# Shaping a minibinder against a YokU family protein

The starting design is a 93-residue minibinder with a long N-terminal loop, a set of strands and a C-terminal helix. It lies across the strands and neighbouring loops of its target, a YokU family protein from Bacillaceae. All structures and binding outcomes here come from computation, and none from experiment.

Target sequence: MECLWCEEEGAETFLNTVYWELPDGSRSIELKNVPSVKCRACGVDYQEEDIIEKIETQLLLVETKQLPSSVNYEDFIKMPRCLKKNYLK

Starting design: RKRSRPGGGSPIDLPLTTPGARYVAQNPYEDDDGNLVLEAMILYPDRTFDVLALEFESPDRYRVISEPSDRVSEEDVEAIAALYIERARKILQ

Here is the predicted structure of the unmutated complex.
């Protein structure tokens, strides 16, 4: 596939262990087996935008006090979300 | 247009000077001026971190936009910067 950054062909999907900053900036968590892309031409790796959005959305919606320091991506995505505060609006 | 949010990336395979710290290459991104930013997180055992970020206007014109604390040796900063300059050349060629 084409690399998002250098636009050379030869980027490949893989499962990666990544370190993600919490929304408040206080700490990071280790996410294992995250669907990722690596490019051998320029040496970067990254996640496609839909994966980034899933992770960022879940981080905003889970109770971060319940979040372990290391978690598998699929377990993380399935974590229960906090109830919305819509009744407080 | 090649825009990505900063996110998690792979460990940088370099000798670390701070016990227990690890260097993580974050996802590349473009800033508001369209310049490439390459960013490293220096992650400590308590999950706090430092950031080293380089902003590239071109492969030969760049500046440091975030410097880590003095917990990170100058030698390690220089090694990461050299890696990122080489990556920027390949991205911006």
């Amino acid at each position: 596939m084409e690399c998002l950054w250098c636009e050379e062909e030869g980027a490949e999907t893989f499962l990666n262990t990544v370190y993600w900053e919490l929304p408040d900036g206080s700490r990071s968590i280790e996410l294992k087996n995250v669907p990722s892309v690596k490019c051998r031409a320029c040496g970067v790796d990254y996640q496609e935008e839909d994966i980034i959005e899933k992770i960022e959305t879940q981080l905003l919606l889970v109770e971060t006090k319940q979040l372990p320091s290391s978690v598998n991506y699929e377990d993380f995505i399935k974590m229960p979300r906090c109830l919305k505060k819509n009744y407080l609006k | 247009r090649k825009r990505s949010r900063p996110g998690g990336g792979s460990p940088i395979d370099l000798p670390l000077t701070t016990p227990g710290a690890r260097y993580v290459a974050q996802n590349p991104y473009e800033d508001d001026d369209g310049n490439l930013v390459l960013e490293a997180m220096i992650l400590y055992p308590d999950r706090t971190f430092d950031v080293l970020a380089l902003e590239f206007e071109s492969p030969d014109r760049y500046r440091v936009i975030s410097e880590p604390s003095d917990r990170v040796s100058e030698e390690d900063v220089e090694a990461i910067a050299a890696l990122y300059i080489e990556r920027a050349r390949k991205i911006l060629q």

Binder P11, R22, V24 and L43 gather around target Y19, while binder K2, P28, E30, L36 and I91 surround target W5. Binder R47 pairs its backbone with that of target S28, and binder F49 rests against target E21 and R27.

Each mutant is compared with the parent sequence, meaning the best design so far. Mutations are always in the binder, and residues of the target are identified as such.

## The strands and loops facing target Y19 and W5

What does V24→W, in the second strand, do? The mutant ranks about the same, so the parent sequence stays. Tryptophan lies against target Y19 just as valine does. Elsewhere, K90 gains a hydrogen bond to the backbone of target A41, and F49 loses touch with target E21 and R27. The larger ring seems to be tolerated without adding anything overall.

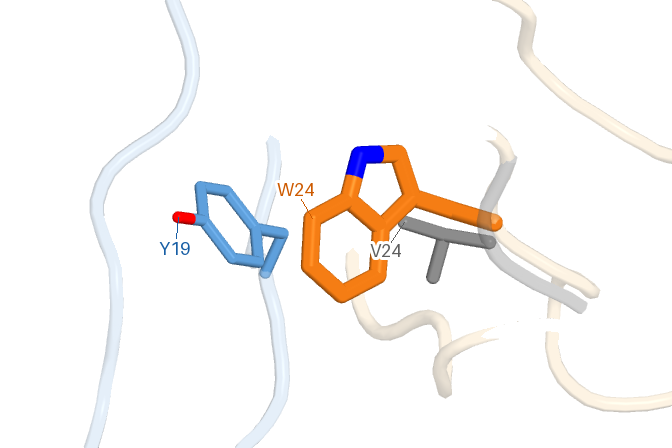
V24→W beside target Y19, with the old side chain gray, the new one orange and the target's residues blue. The close-ups each come from a single predicted structure, whose polar contacts are dashed; some don't hold up in repeat predictions, and the text doesn't count them.

How does G7→A/G8→L/P28→K fare? It ranks far worse and is dropped. In the parent sequence, both glycines skim target Y19 and W20, and P28 sits against target W5 and V44. The mutant cannot be placed reliably on the target, so its contacts are unknown. Crowding at the glycines and a charge beside a nonpolar patch are both plausible causes.

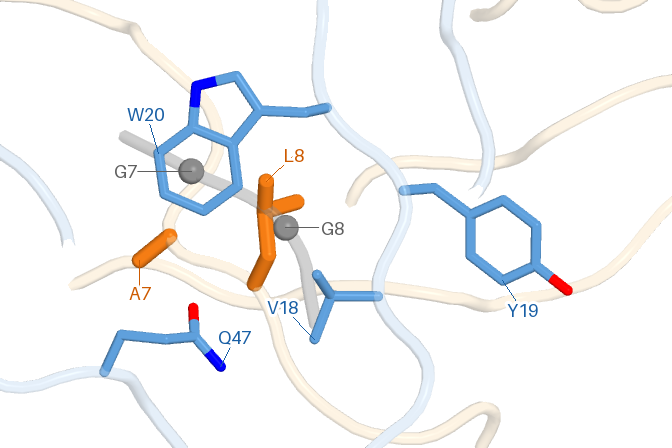
G7→A and G8→L with target V18, Y19, W20 and Q47.

What happens with P28→L/F49→Y/K90→Y? This mutant is predicted to bind far more weakly and is set aside. The original residues touch separate areas: P28 meets target W5 and V44, F49 meets target E21 and R27, and K90 meets target C42. Again no dependable bound arrangement emerges, and the loss cannot be assigned to any one mutation.

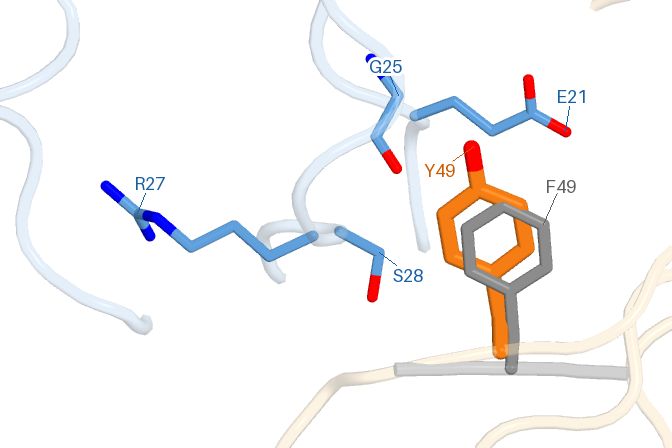
F49→Y with target E21, G25, R27 and S28.

Where does G8→H/F49→L/R87→L land? It ranks worse, and the parent sequence stands. H8 leans on target V18 and forms a backbone hydrogen bond with target Y19. However, L49 keeps only the contact with target E21, giving up target R27. Leucine at 87 also cannot replace arginine's hydrogen bond to the backbone of target G43. These losses may outweigh the new contacts.

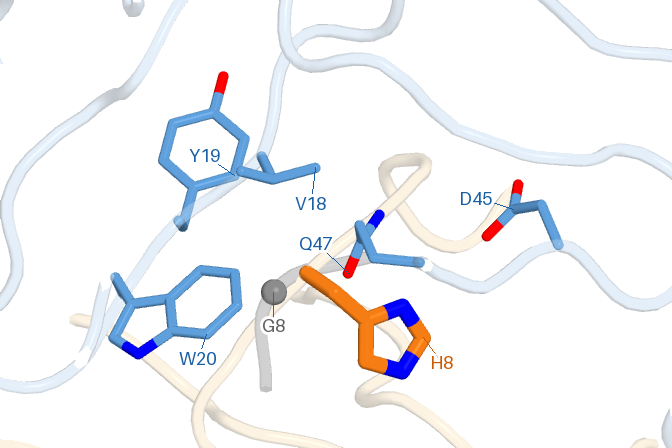
G8→H with target V18, Y19, W20, D45 and Q47.

How does G9→V/M41→H, in two different strands, compare? It is expected to be a weaker binder and is not kept. V9 gains side-chain contact and a backbone hydrogen bond with target Y19, but H41 loses methionine's hold on target S28. L43 also leaves target Y19, F49 leaves target E21, and R22 loses its salt bridge to target E30. A flexible methionine may fit here more easily than a rigid, polar ring.

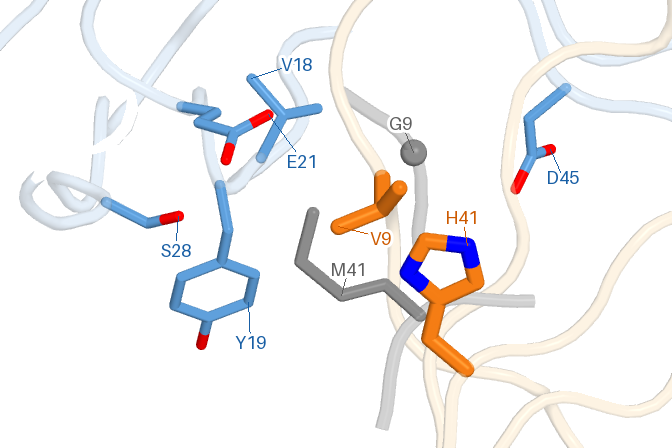
G9→V and M41→H with target V18, Y19, E21, S28 and D45.

## The N-terminal segment, the fifth strand and the helix

What comes of S10→T/V51→T? The mutant ranks better and becomes the parent sequence. S10 hydrogen-bonds to target D45, and T10 keeps that bond while also reaching target N16. Position 51 has no lasting target contact either way. I91 picks up target V44, although the R22 salt bridge and the R87 hydrogen bond disappear. Threonine retains a hydroxyl and suits strands well, making position 10 the likelier contributor, though it is not tested alone.

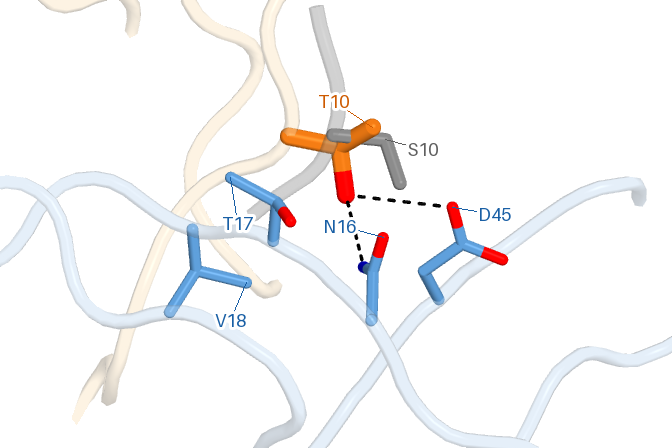
S10→T with target N16, T17, V18 and D45.

Does R3→L, near the N-terminus, make a difference? The ranking is essentially unchanged, and R3 stays. Arginine touches target L4, W5 and E49, forming a salt bridge with the last. Leucine keeps these neighbours and adds target Y46 and I52, but has no charge to offer. Broader nonpolar contact appears to trade evenly with the salt bridge.

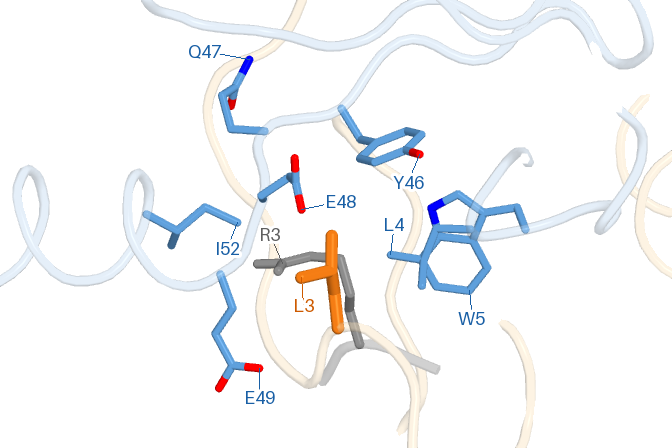
R3→L with target L4, W5, Y46, E49 and I52.

What about Y84→Q, in the helix? This mutant is predicted to bind more tightly, and Q84 is carried forward. Neither residue stays in contact with the target. At the N-terminus, K2 gains target L4, R3 loses target L4 and W5, and R5 loses a salt bridge with target E49. The gain belongs to this single mutation, but the contacts do not explain it.

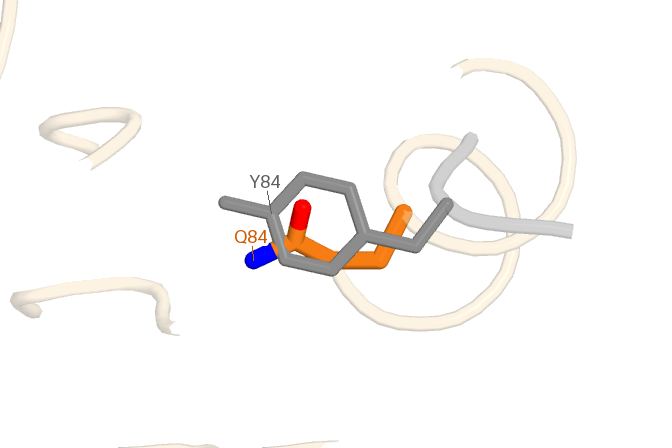
Y84→Q, with no target residue near enough to be drawn.

How does K2→R/R47→Q/K90→F turn out? It ranks worse and is discarded. R2 hydrogen-bonds to the backbone of target W5 but lets go of target L4. Q47 preserves the backbone pairing with target S28 and exchanges contact with target Y19 for target R27. F90 touches target C42, as lysine does. Two positive charges are removed, which might matter against this acidic target, but the contacts single out no cause.

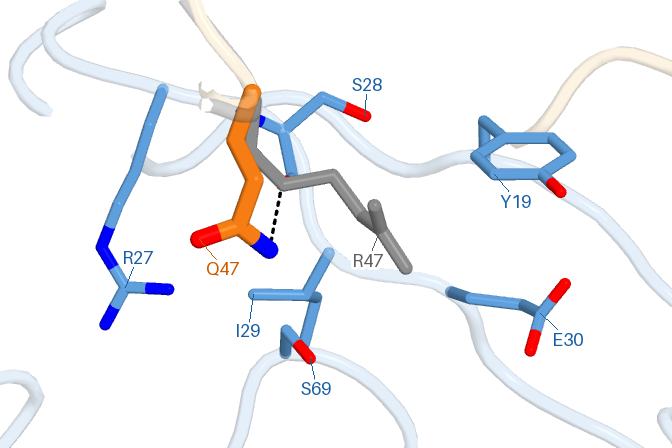
R47→Q with target Y19, R27, S28 and S69.

## The loop at 27 and 28 and the surrounding sheet

What is the effect of N27→P/V64→I/E78→D? The mutant is expected to be a stronger binder and takes over as the parent sequence. N27 touches target Y46 and hydrogen-bonds to target Q47, whereas P27 nestles against target D45 and Y46. The backbone of G8 now bonds to target Q47 instead, and T10 loses its hydrogen bonds. Positions 64 and 78 lie away from the target. Proline may stiffen the loop in a useful shape, though it arrives with other mutations.

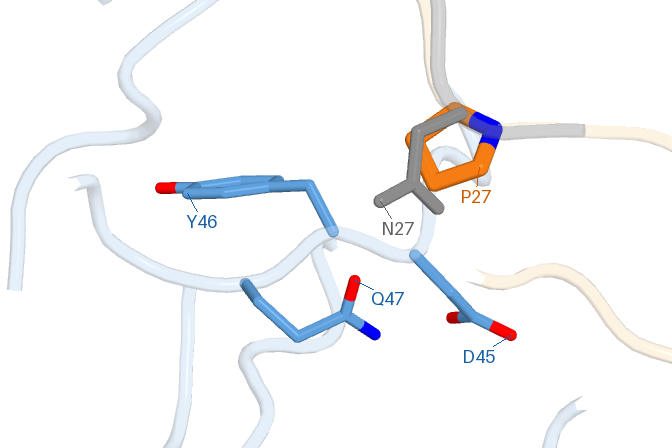
N27→P with target D45, Y46 and Q47.

Does R1→V/T10→Q/L43→E shift the ranking? It comes out roughly level, so none of these is adopted. Position 1 stays clear of the target. T10 only grazes the target by now, while the longer Q10 hydrogen-bonds to target N16. E43 swaps leucine's contact with target Y19 for a hydrogen bond to target S28, and R22 still touches target Y19 but loses its hydrogen bond there. Gains and losses may simply cancel.

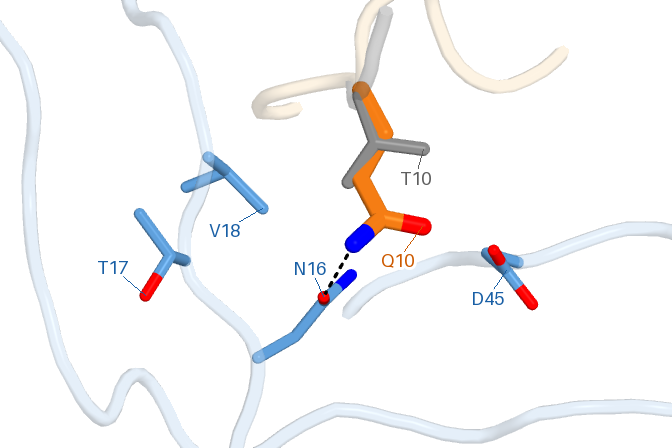
T10→Q with target N16, T17, V18 and D45.

What does R1→M/P28→F/F49→V bring? Predicted binding is far weaker, and the parent sequence is retained. M1 makes no lasting contact. F28 still meets target W5 and V44, but binder E30 loses target W5. The smaller V49 keeps target E21, R27 and S28 while losing target G25, and M41 leaves target S28. Both patches seem to be disturbed, perhaps by a changed loop shape at one and thinner coverage at the other.

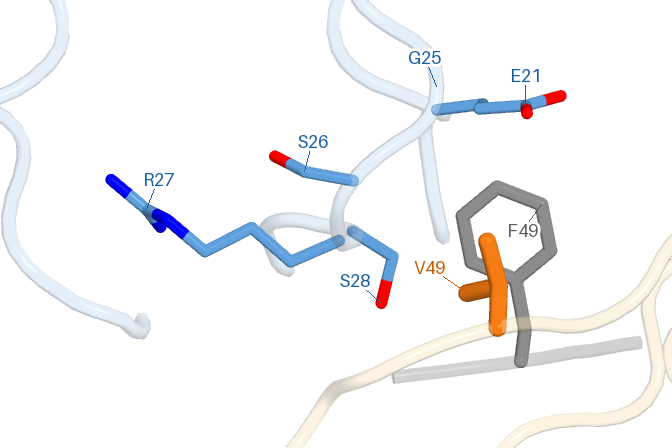
F49→V with target E21, G25, R27 and S28.

How does R47→G/E74→Q/L83→A perform? It ranks better, and all three mutations enter the parent sequence. Glycine gives up arginine's side-chain contact and hydrogen bond with target S69, yet keeps the backbone pairing with target S28. Helix positions 74 and 83 do not engage the target. Elsewhere, Q26 gains a hydrogen bond to target E21, and K2 regains target L4. The backbone appears to be what matters at 47, although the source of the gain remains open.

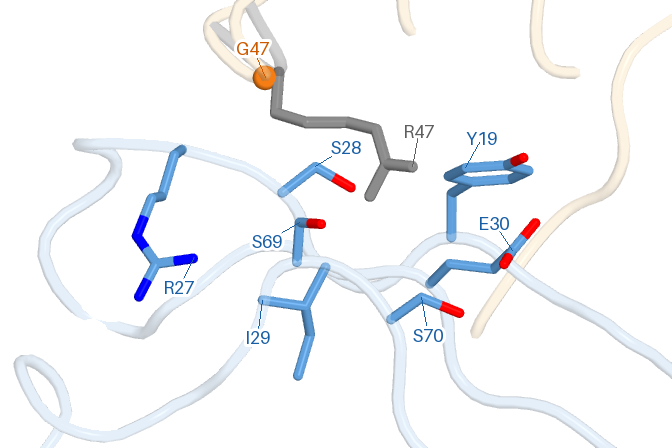
R47→G with target Y19, R27, S28 and S69.

What follows from G8→S/P28→Y? The mutant ranks far worse and goes no further. S8 makes a backbone hydrogen bond with target Y19 in place of glycine's bond to target Q47. Y28 keeps target W5 but loses target V44. Its neighbours come away too, P27 from target D45 and Y46, and Q26 from target E21. This suggests that the whole loop sits differently, though either mutation could be responsible.

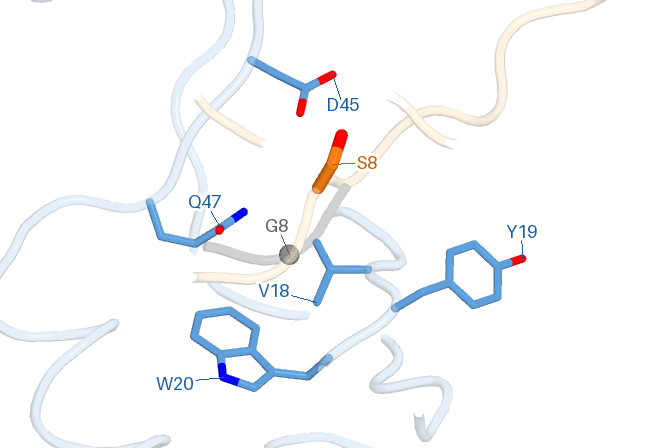
G8→S with target V18, Y19, W20, D45 and Q47.

## The outer surface and the contacts near target Q47

Does I12→V/S73→A/A81→K matter? Predicted binding hardly moves, and the parent sequence remains. These two loop positions and one helix position have no sustained contact with the target before or after, consistent with the flat result.

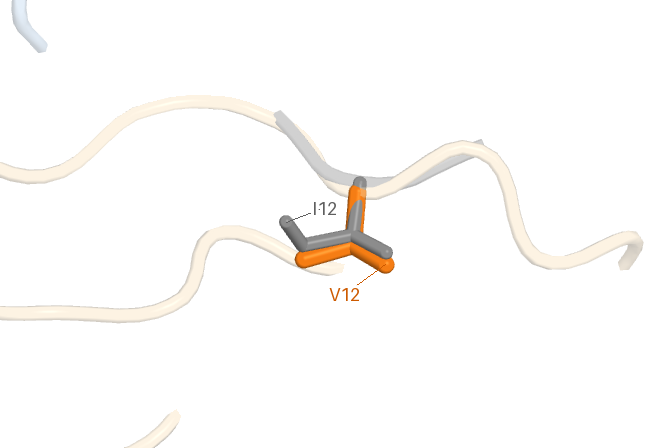
I12→V, with no target residue in drawing range.

And T17→E/S73→A/A81→K? This also ranks about the same and is not carried forward. The new glutamate sits in a loop away from the interface. K2 loses target L4 and M41 loses target Y19, so these particular contacts may be dispensable.

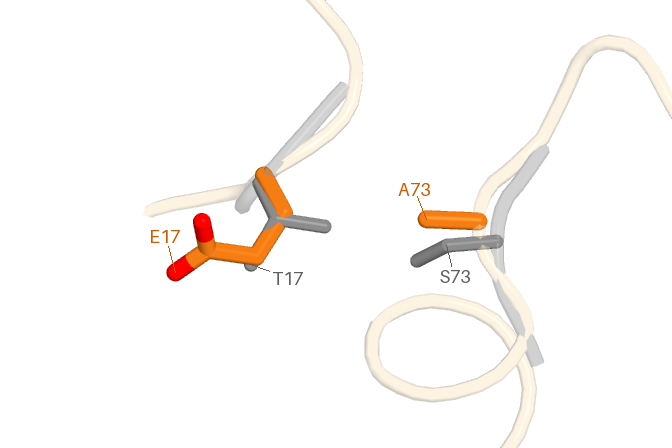
T17→E and S73→A, with no target residue close enough to show.

Where does K2→R/G8→A leave the design? It is expected to be a far weaker binder and is rejected. R2 only brushes target L4. A8 skims target Y19 and lacks glycine's backbone bond to target Q47, while Q26 loses its bond to target E21. Every mutant that replaces G8 ranks lower, which suggests that the loop needs glycine's small size or backbone freedom. Each carries other mutations, however, and K2→R also appears only in lower-ranked mutants.

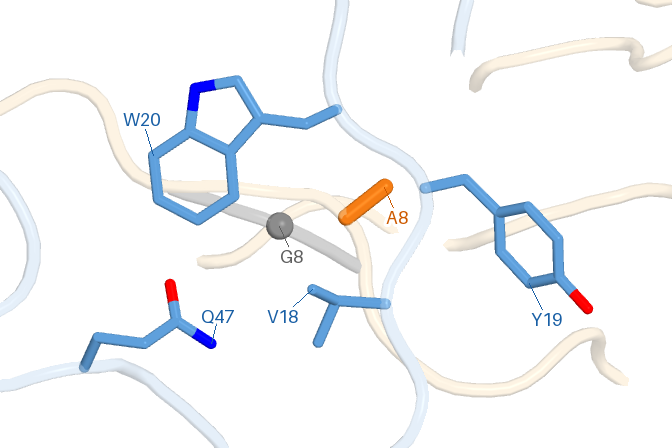
G8→A with target V18, Y19, W20 and Q47.

What happens when T10→S/P27→N/I64→V restores three starting residues? The mutant ranks far worse, so the parent sequence holds. S10 hydrogen-bonds to target N16 and D45. N27 regains its bond to target Q47 and keeps target Y46, but lacks proline's contact with target D45. V64 stays off the interface, and Q26 again loses target E21. The result fits a role for P27 in shaping the loop, without isolating it, and shows that restoring hydrogen bonds need not improve the ranking.

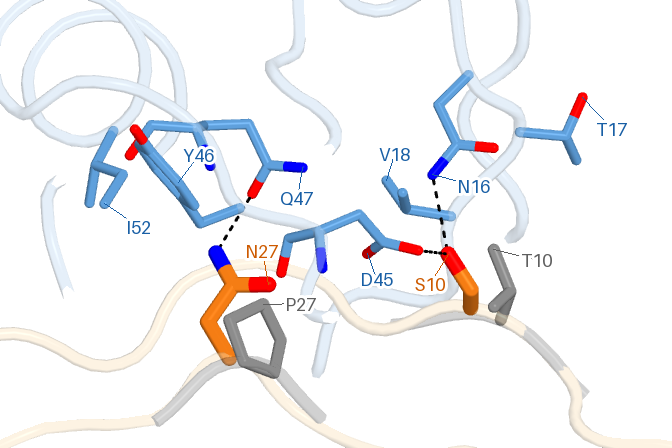
P27→N and T10→S with target N16, D45, Y46 and Q47.

## The complete interface

The best design overall carries S10→T/N27→P/R47→G/V51→T/V64→I/E74→Q/E78→D/L83→A/Y84→Q. It ranks far better than the starting design, and its interface is predicted with confidence.

Final design: RKRSRPGGGTPIDLPLTTPGARYVAQPPYEDDDGNLVLEAMILYPDGTFDTLALEFESPDRYRIISEPSDRVSQEDVDAIAAAQIERARKILQ

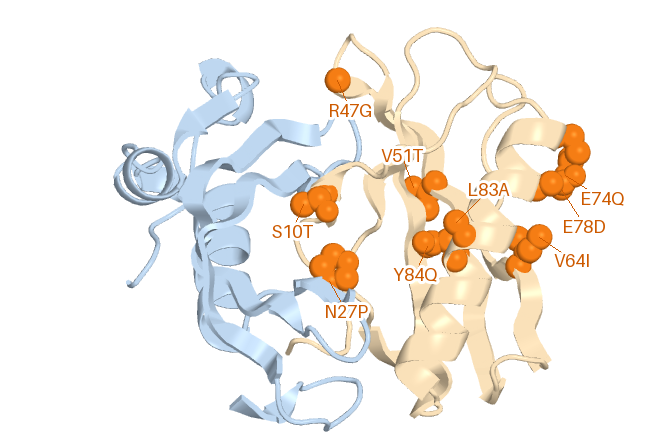
The whole final complex, with the target pale blue, the binder pale orange and the side chains that differ from the start as orange spheres.

The predictions favor a binder that covers the aromatic side chains of target W5 and Y19. Binder P28, L36 and I91 give target W5 a nonpolar surround, joined by R3 and E30. Binder P11, V24, M41 and L43 do the same for target Y19, with a hydrogen bond from R22, although a larger ring at 24 and a glutamate at 43 are tolerated.

Backbone hydrogen bonds tie binder G9 to target Y19, G8 to target Q47, and G47 to target S28, so these positions need little from a side chain. The favored loop has a polar Q26 reaching target E21, followed by prolines at 27 and 28 that fit against target V44, D45 and Y46. At 49, phenylalanine is preferred, spanning target E21, G25, R27 and S28. Position 10 accepts polar side chains such as threonine or glutamine, and glutamine is favored over tyrosine at 84 for reasons the contacts do not reveal.

The predictions argue most clearly against replacing G8 or P28, and also against replacing F49 or undoing P27. These warnings all rest on combined mutations. Across them, an added contact or hydrogen bond appears to count for less than keeping the loops seated against the target.